# Tuning a nanobody against a Holliday junction resolvase

The target was a Holliday junction resolvase, an enzyme that cuts four-way DNA junctions. The binder was a 122-residue nanobody, numbered sequentially here rather than by an antibody scheme.

Target sequence: MPIKTYHKGARAERELIHFLNARGFSCVRSASSGGYMYPVDVVAMKKDVILTFEIKSWAKKPKLDKSKMARFKEWSANAGAFPFLAWYNENRWRFLTLKQAEENQYEDENWMSLDNLISVFGV

Starting nanobody: QVQLQESGGGSVQAGGSLKLSCAASGRNITVLLMGWFRQAPGQDREFVATITWDGITDYADSVKGRFTISRDNAKNTGYLQMNSLKPEDTAVYYCAAFVIEYGDPEGLRLYWGQGTQVTVSS

Modelled complex:
């Protein structure tokens, strides 16, 4: 019997990618989940827009540790990307900008919905 | 450095109208999304309306048909026209905006205004 919590992250990444693909983004997944060489889980690209995602699909509200944040920030800045911490829980996506994660602003009202993300970037 | 200033709040009788403004200030800024949220005493902050840079709007069901959001991109200012106000619209209204400075995507973040009181009496 598969352990649902172990596979939850890979399924969540595929679902986000499918949703973004349907809205005109081209997406790339990291070959290894957030290793030193590839500190970004998903890169989504549309003409003139690059989004980067660190994806967490666990029940507890995530926080990025400092070393992961630094690598994610550097990679995203080099690419000119908009970086997000993406949280999948309770059958919904929420997105916190990397800047707010750096400022420790994890309050619920600071998280953007998938619909808002698409409204800003998907047109 | 980026600041959001709300204005236009106040007291009005039920059925009346108010127009809120939110001016974003900062050096070389782009406001990608602007909107209003509201918070009544003892309640969580709730979504009211948003508008994107290119004019795509979204509204909470409770305000559809009564409230209209708009923006003037040259002034980095958003407006919320509130008509047919009800006592249950009483709250502190907070402007919120996703802003970048100098075209720097890594610096994107959500800013909040300090809030403006709207009071609707019977």
């Amino acid at each position: 019997m598969p352990i649902k919590t172990y596979h939850k992250g890979a399924r969540a990444e595929r679902e986000l990618i499918h949703f973004l693909n349907a809205r005109g983004f081209s997406c790339v997944r990291s070959a290894s989940s957030g290793g030193y060489m590839y500190p970004v889980d998903v890169v989504a690209m549309k003409k003139d827009v690059i989004l980067t995602f660190e994806i967490k699909s666990w029940a507890k509200k995530p926080k990025l540790d400092k070393s992961k944040m630094a690598r994610f920030k550097e990679w995203s800045a080099n690419a000119g990307a908009f970086p997000f911490l993406a949280w999948y829980n309770e059958n919904r996506w929420r997105f916190l900008t990397l800047k707010q994660a750096e400022e420790n602003q994890y309050e619920d009202e600071n998280w953007m919905s998938l619909d808002n993300l698409i409204s800003v970037f998907g047109v | 450095q980026v600041q959001l200033q709300e204005s236009g709040g106040g007291s009005v009788q039920a059925g009346g109208s108010l127009k809120l403004s939110c001016a974003a200030s900062g050096r070389n800024i782009t406001v990608l999304l602007m909107g209003w949220f509201r918070q009544a005493p003892g309640q969580d902050r709730e979504f009211v309306a948003t508008i994107t840079w290119d004019g795509i709007t979204d509204y909470a069901d409770s305000v559809k048909g009564r409230f209209t959001i708009s923006r003037d991109n040259a002034k980095n200012t958003g407006y919320l026209q509130m008509n047919s106000l009800k006592p249950e619209d009483t709250a502190v209204y907070y402007c919120a905006a996703f802003v970048i400075e100098y075209g720097d995507p890594e610096g994107l973040r959500l800013y909040w205004g300090q809030g403006t009181q709207v009071t609707v009496s019977s």

The site on the target included strand residues Phe82, Phe84 and Thr97, a polar helical patch around Lys99, Gln100 and Glu103, and a largely hydrophobic stretch from Met112 to Val123. The nanobody's CDR3 loop covered the strands and polar patch, while CDR1 and CDR2 lay around the target's Ser119 and Val120.

All structures and outcomes below came from a computational model, so they are plausible predictions that no experiment has checked. Each candidate carried substitutions in the nanobody and was compared with the incumbent, the best design up to that point.

## Candidate 1

Glu106 to Leu, Gly107 to Ile and Leu110 to Val, all in CDR3, together ranked far lower than the starting design. Glu106 had formed a salt bridge with the target's Lys73, although it also sat near the like-charged Glu102. Leu110 had rested against the target's Asn110, and Gly107 had only grazed Lys99. The model could not place the candidate reliably, so the cause stayed unclear.

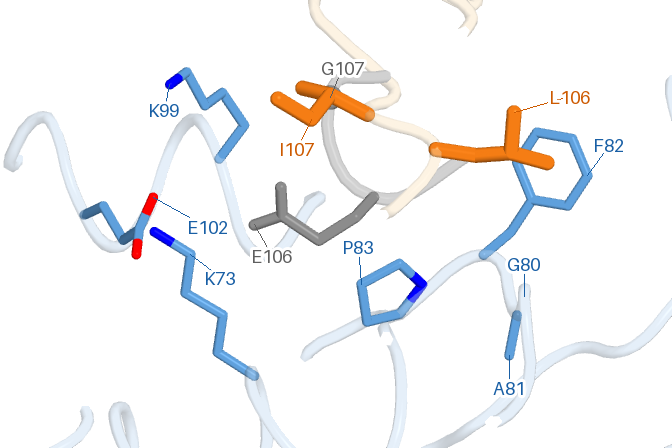
Glu106 to Leu and Gly107 to Ile, overlaid on the earlier pose near target Lys73, Phe82 and Lys99, with old side chains gray, new ones orange and target residues blue. Dashes in these pictures mark polar contacts in a single prediction; the text goes by what most predictions agree on, which may be fewer bonds.

## Candidate 2

Pairing Gly107 to Trp with Leu110 to Glu also ranked far worse. Again no trustworthy pose emerged. Glycine permits backbone turns that a bulky residue may resist, and glutamate put a charge where leucine had packed against the target, so either could have been responsible.

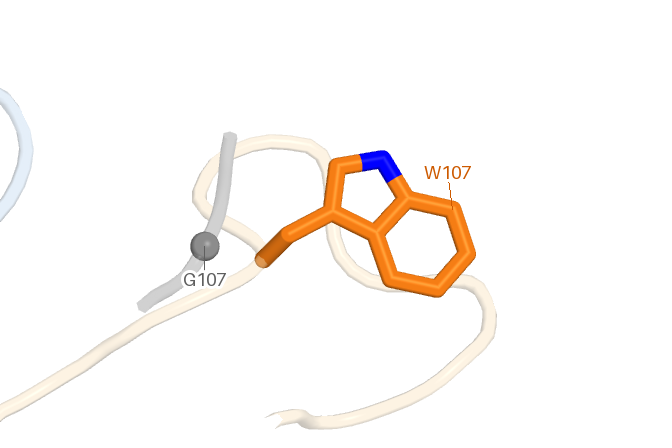
Gly107 to Trp overlaid on the earlier pose, with no target residue close enough to draw.

## Candidate 3

Phe98 to Leu and Gly107 to Asn, both in CDR3, were predicted to stabilize the complex greatly. Phe98 had lain against the target's Thr97 and Met112, whereas leucine touched Met112 and Val120. The nanobody's Ile100 also reached the target's Phe82. Asn107 stayed as peripheral as glycine, so a better fit of leucine between hydrophobic neighbors was the likelier explanation, though unproven. This became the incumbent.

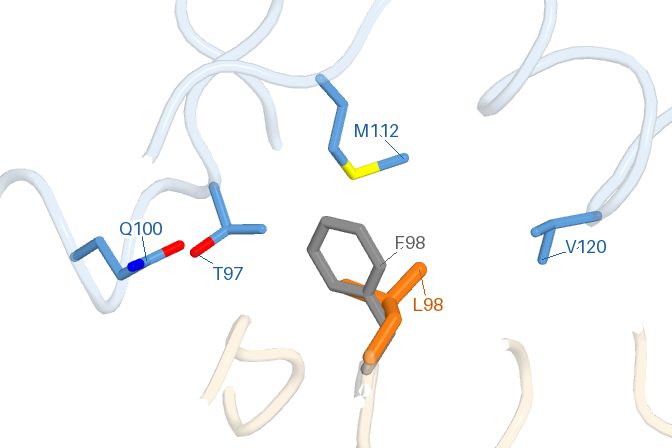
Phe98 to Leu beside target Thr97, Gln100, Met112 and Val120.

## Candidate 4

With Thr52 to Ser in CDR2, plus Ile100 to Leu and Tyr102 to Asn in CDR3, the design ranked higher. Ser52 kept the contact with the target's Ser119, Leu100 kept the one with Phe82, and position 102 had no consistent partner before or after. The nanobody's Leu32 lost the target's Phe121, and its Asp58 came close to the like-charged target Asp115. These contacts did not explain the gain, but all three substitutions were carried forward.

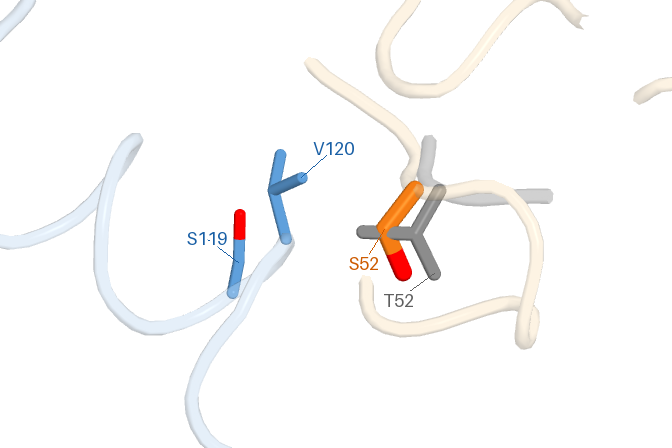
Thr52 to Ser next to target Ser119 and Val120.

## Candidate 5

Leu33 to Phe in CDR1, with Arg109 to Phe and Leu110 to Ile in CDR3, was predicted to weaken binding. Positions 33 and 110 kept their partners. Phe109 lay along the same polar patch as arginine but could form neither its salt bridge to the target's Glu103 nor its hydrogen bond to Gln105. The nanobody's Leu108 also slipped off the target's Phe82. Any of these losses could have contributed.

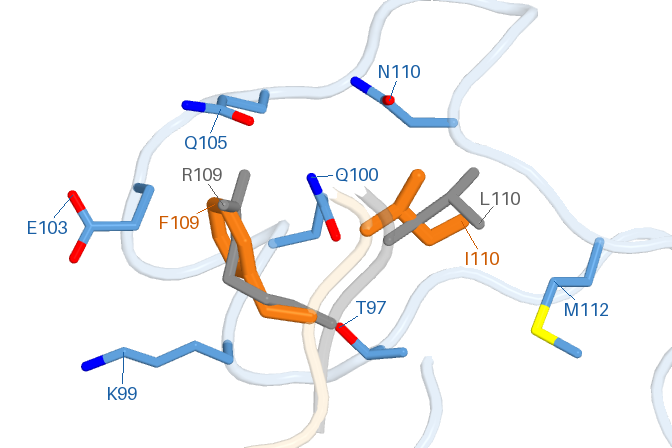
Arg109 to Phe and Leu110 to Ile among target Lys99, Gln100, Glu103, Gln105 and Asn110.

## Candidate 6

Arg109 to Gly combined with Leu110 to Tyr ranked about level with the incumbent, which stayed in place. Glycine gave up the salt bridge and most of arginine's packing. Tyrosine kept the backbone hydrogen bond to the target's Gln100 and spread across Gln100, Asn110 and Met112, while the nanobody's Glu106 picked up the target's Ala77. The extra packing may have offset the loss; either way, the salt bridge was not indispensable.

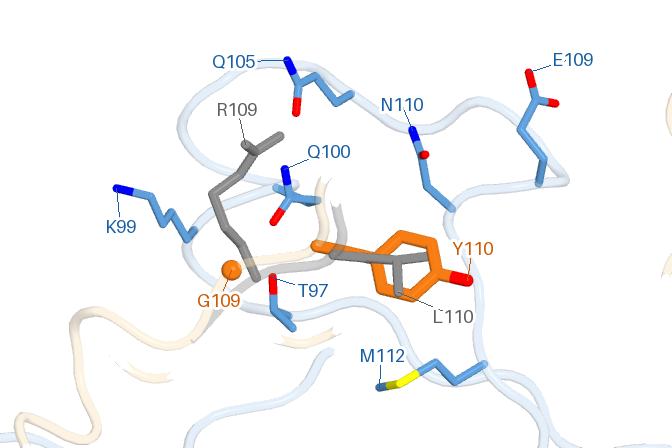
Leu110 to Tyr and Arg109 to Gly near target Lys99, Gln100, Asn110 and Met112.

## Candidate 7

The CDR3 pair Pro105 to Val and Asn107 to Tyr was predicted to destabilize the complex severely. Proline had sat against the target's Phe82, but valine found no lasting contact, and tyrosine's closer approach to Lys99 did not compensate. Proline restricts the backbone, so its removal may have loosened the loop, although bulk at 107 was also suspect.

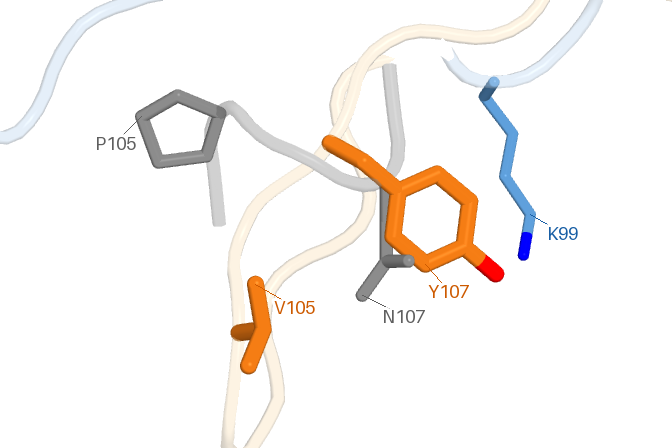
Pro105 to Val and Asn107 to Tyr near target Lys99, with the old binder overlaid on the new pose.

## Candidate 8

Changing Arg109 to Gln and Leu110 to Gln gave a design that ranked lower. Gln109 still touched the target's Lys99 and Gln100 but lost Glu103 and Gln105. Gln110 traded the hydrogen bond to Gln100 and the packing on Asn110 for a hydrogen bond to the backbone of the target's Glu109. Unlike tyrosine, it apparently offered little to make up for the missing arginine.

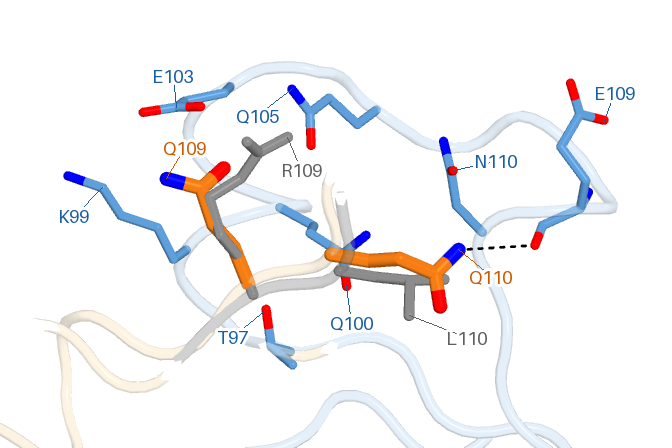
Arg109 to Gln and Leu110 to Gln near target Gln100, Glu103, Glu109 and Asn110.

## Candidate 9

Leu100 to Phe alongside Arg109 to Gln ranked much worse. Phe100 stayed on the target's Phe82, and Gln109 kept a hydrogen bond to Gln105 but lost the salt bridge. The nanobody's Leu32 and Glu106 gained contacts while its Ser52 left the target's Ser119. The larger ring may have shifted how the binder sat, though its effect was not isolated.

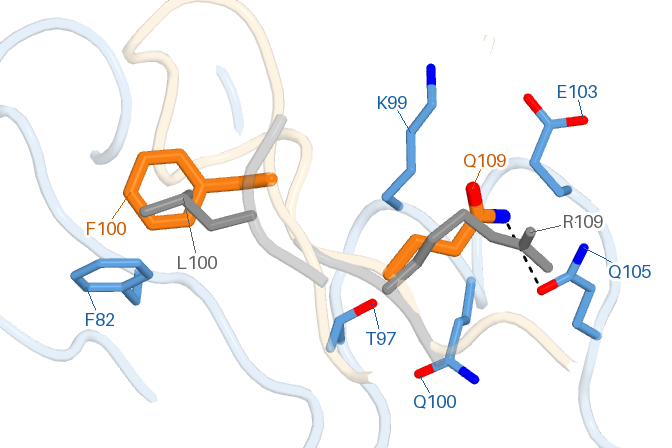
Arg109 to Gln and Leu100 to Phe with target Phe82, Lys99, Glu103 and Gln105.

## Candidate 10

Leu32 to Ile in CDR1 and Leu110 to Glu in CDR3 ranked far below the incumbent. Leu32 had touched the target's Val120, and no dependable pose remained for comparison. As in candidate 2, glutamate at 110 accompanied a steep drop, perhaps because it brought negative charge near the target's Glu109.

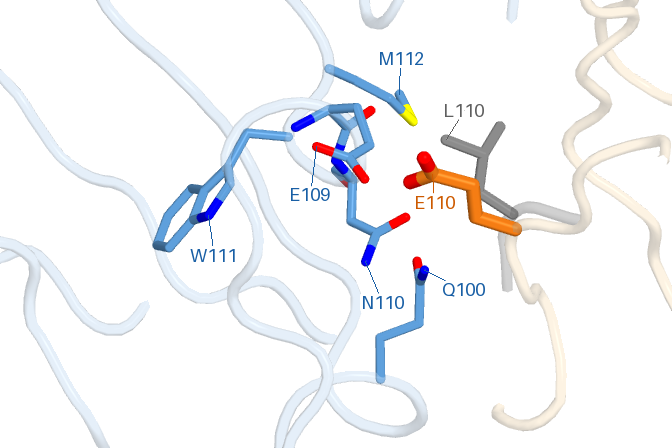
Leu110 to Glu overlaid on the earlier pose near target Gln100, Glu109, Asn110 and Met112.

## Candidate 11

Leu33 to Trp, Ser52 to Gly and Pro105 to Leu, one in each CDR, were predicted to weaken binding sharply. Tryptophan kept the target's Asn116 and Val120, added Met112 and hydrogen-bonded to Ser119, while Leu105 extended from Phe82 to Gly80 and Ala81. However, Gly52 scarcely reached Ser119, and the nanobody's Leu108 lost the target's Phe84. The added contacts may have come at the expense of overall fit.

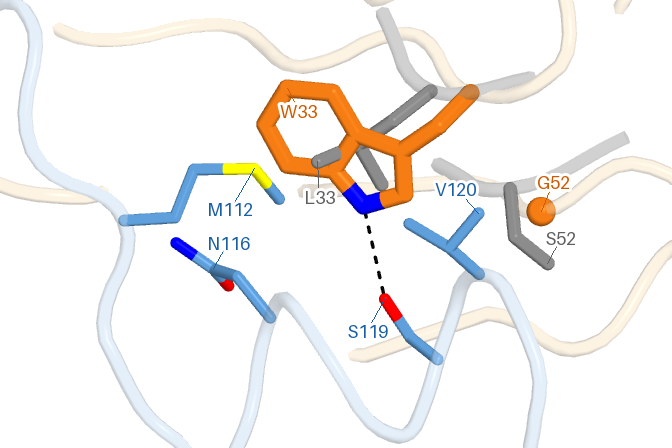
Leu33 to Trp and Ser52 to Gly against target Met112, Asn116, Ser119 and Val120.

## Candidate 12

A candidate carrying Leu33 to Lys, Glu106 to Asn and Leu108 to Phe ranked far worse. Its placement was uncertain. Lysine brought charge to a position facing the target's Val120, and phenylalanine enlarged a residue already nestled against Phe82, Phe84 and Thr97. Both seemed likelier causes than replacing Glu106, which by then only brushed the target.

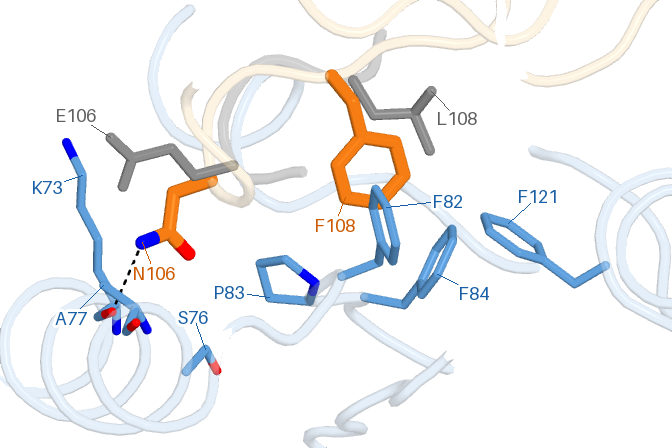
Leu108 to Phe and Glu106 to Asn near target Lys73, Phe82, Phe84 and Phe121.

## Candidate 13

In CDR2, Ser52 to Asp and Ile56 to Phe were predicted to destabilize the complex. Aspartate replaced packing on the target's Ser119 with a hydrogen bond to it, while Phe56 lost isoleucine's contacts with Ser119 and Val123. The new bond probably could not repay both the lost packing and the cost of stripping water from a charged group.

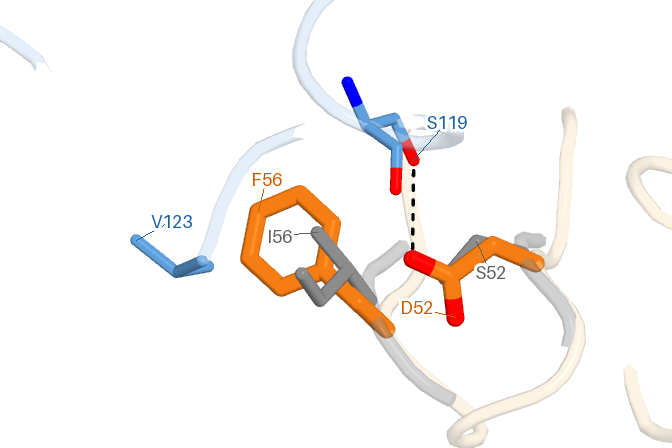
Ser52 to Asp and Ile56 to Phe beside target Ser119 and Val123.

## Candidate 14

Leu108 to Arg together with Arg109 to Asn ranked far lower. The model settled on no convincing pose. Leu108 had packed against the target's Phe82 and Phe84, with a backbone hydrogen bond to Thr97. Since candidate 6 had tolerated losing Arg109, a charge on this aromatic patch was the stronger suspect.

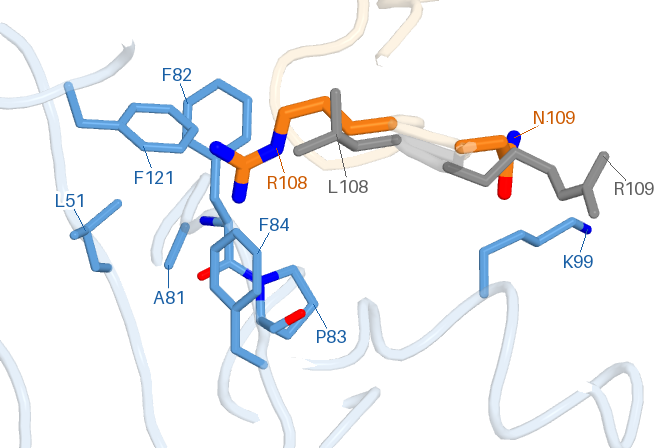
Leu108 to Arg and Arg109 to Asn overlaid on the earlier pose near target Phe82, Phe84 and Lys99.

## Candidate 15

Ile56 to Val and Asn107 to Gly left the ranking essentially unchanged, and neither was kept. Valine held the target's Ser119 but no longer reached Val123, and glycine grazed Lys99 just as asparagine had. The harmless return to glycine supported the idea that Leu98 had driven the gain in candidate 3.

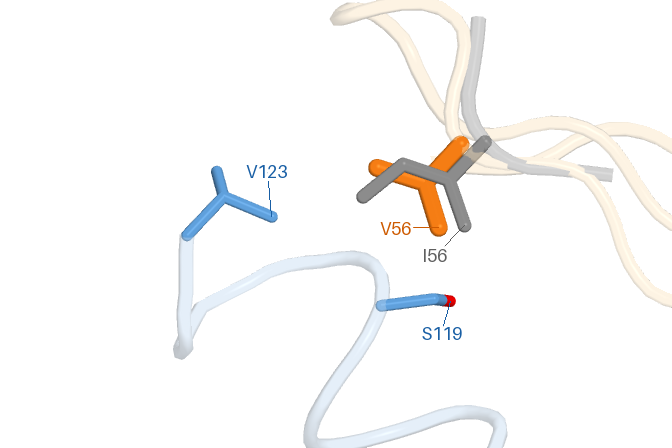
Ile56 to Val near target Ser119 and Val123.

## Candidate 16

Asp54 to Pro in CDR2 and Glu106 to Leu in CDR3 were predicted to strengthen binding. Both replaced acidic residues that had hardly engaged the target. Pro54 packed against Val123, and Leu106 against Ala77, Pro83 and Lys73, whose long side chain offers a hydrocarbon surface. The nanobody's Ser52 and Trp53 also closed on the target's Val120, with Trp53 hydrogen-bonding to its backbone.

The pair became the incumbent, plausibly by covering more nonpolar surface. Leu106 had also appeared in candidate 1, so that drop probably reflected the accompanying substitutions or the earlier background.

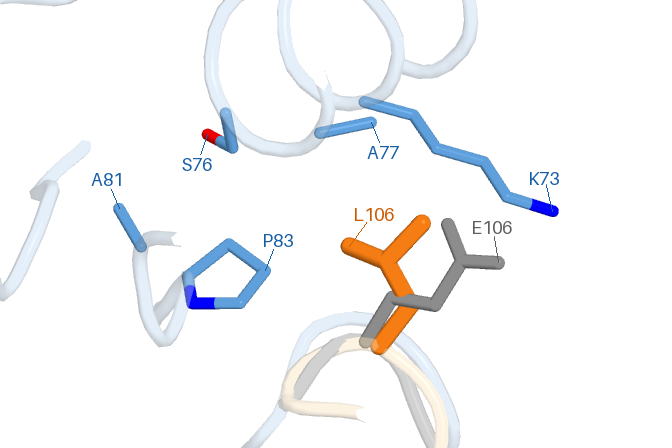
Glu106 to Leu among target Lys73, Ser76, Ala77, Ala81 and Pro83.

## Candidate 17

On the new incumbent, Arg109 to Gly and Leu110 to Tyr again ranked about the same and were not adopted. The salt bridge to the target's Glu103 disappeared, but the nanobody's Glu101 formed one with Lys99. Tyr110 packed against the target's Gln100 and Asn110 without the backbone hydrogen bond, and Leu108 lost Phe84. Gains and losses seemed to cancel.

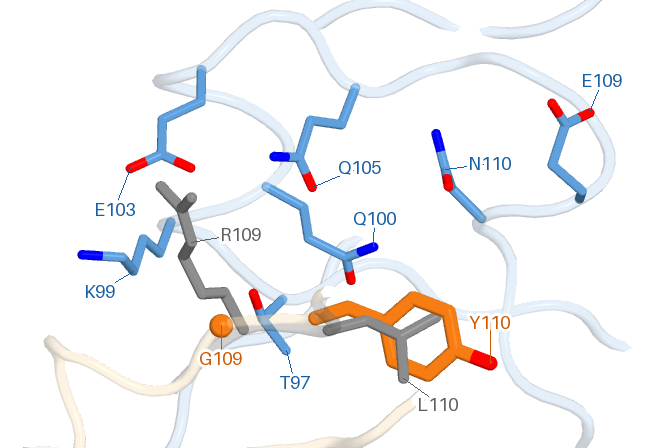
Leu110 to Tyr and Arg109 to Gly near target Lys99, Gln100, Glu103 and Asn110.

## What the predictions favored for this target

Candidate 16 was the overall best, ranking far above the start with a confidently modelled interface. It carried Thr52 to Ser, Asp54 to Pro, Phe98 to Leu, Ile100 to Leu, Tyr102 to Asn, Glu106 to Leu and Gly107 to Asn.

Final nanobody: QVQLQESGGGSVQAGGSLKLSCAASGRNITVLLMGWFRQAPGQDREFVATISWPGITDYADSVKGRFTISRDNAKNTGYLQMNSLKPEDTAVYYCAALVLENGDPLNLRLYWGQGTQVTVSS

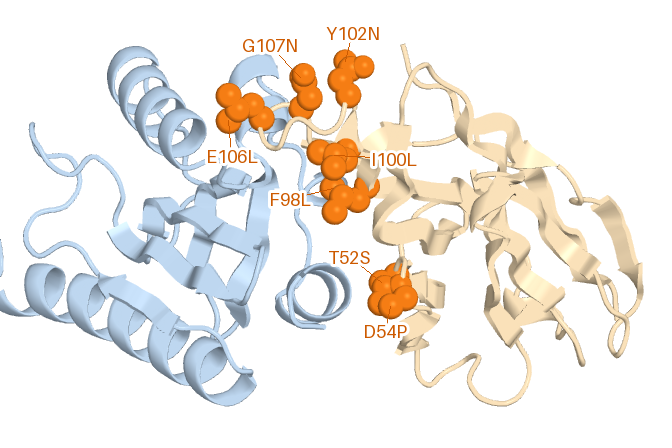
The final complex, with the target pale blue, the binder pale orange and side chains differing from the start as orange spheres.

Most preferences were inferred from combined substitutions. In CDR3, the predictions favored moderately sized nonpolar side chains: Leu98 on the target's Met112, Pro105 on Phe82, Leu106 on Lys73, Ala77 and Pro83, and Leu108 on Phe82 and Phe84. Backbone hydrogen bonds from the binder's Leu108 and Leu110 tied the loop to the target's Thr97 and Gln100, and framework Trp112 met Glu109 and Asn110. Arg109 suited the target's Glu103, although Gly109 paired with Tyr110 did about as well.

Around the target's Ser119, Val120 and Val123, the model favored leucines at binder positions 32 and 33, a small neutral Ser52, Trp53, Pro54, and isoleucine or valine at 56.

The predictions argued against replacing Pro105 or Leu108, against anything bulkier than glycine or asparagine at 107, against glutamate or glutamine at 110, and against aromatic or charged residues at 33. Close fit with compact hydrophobic side chains generally fared better than added bulk or charge.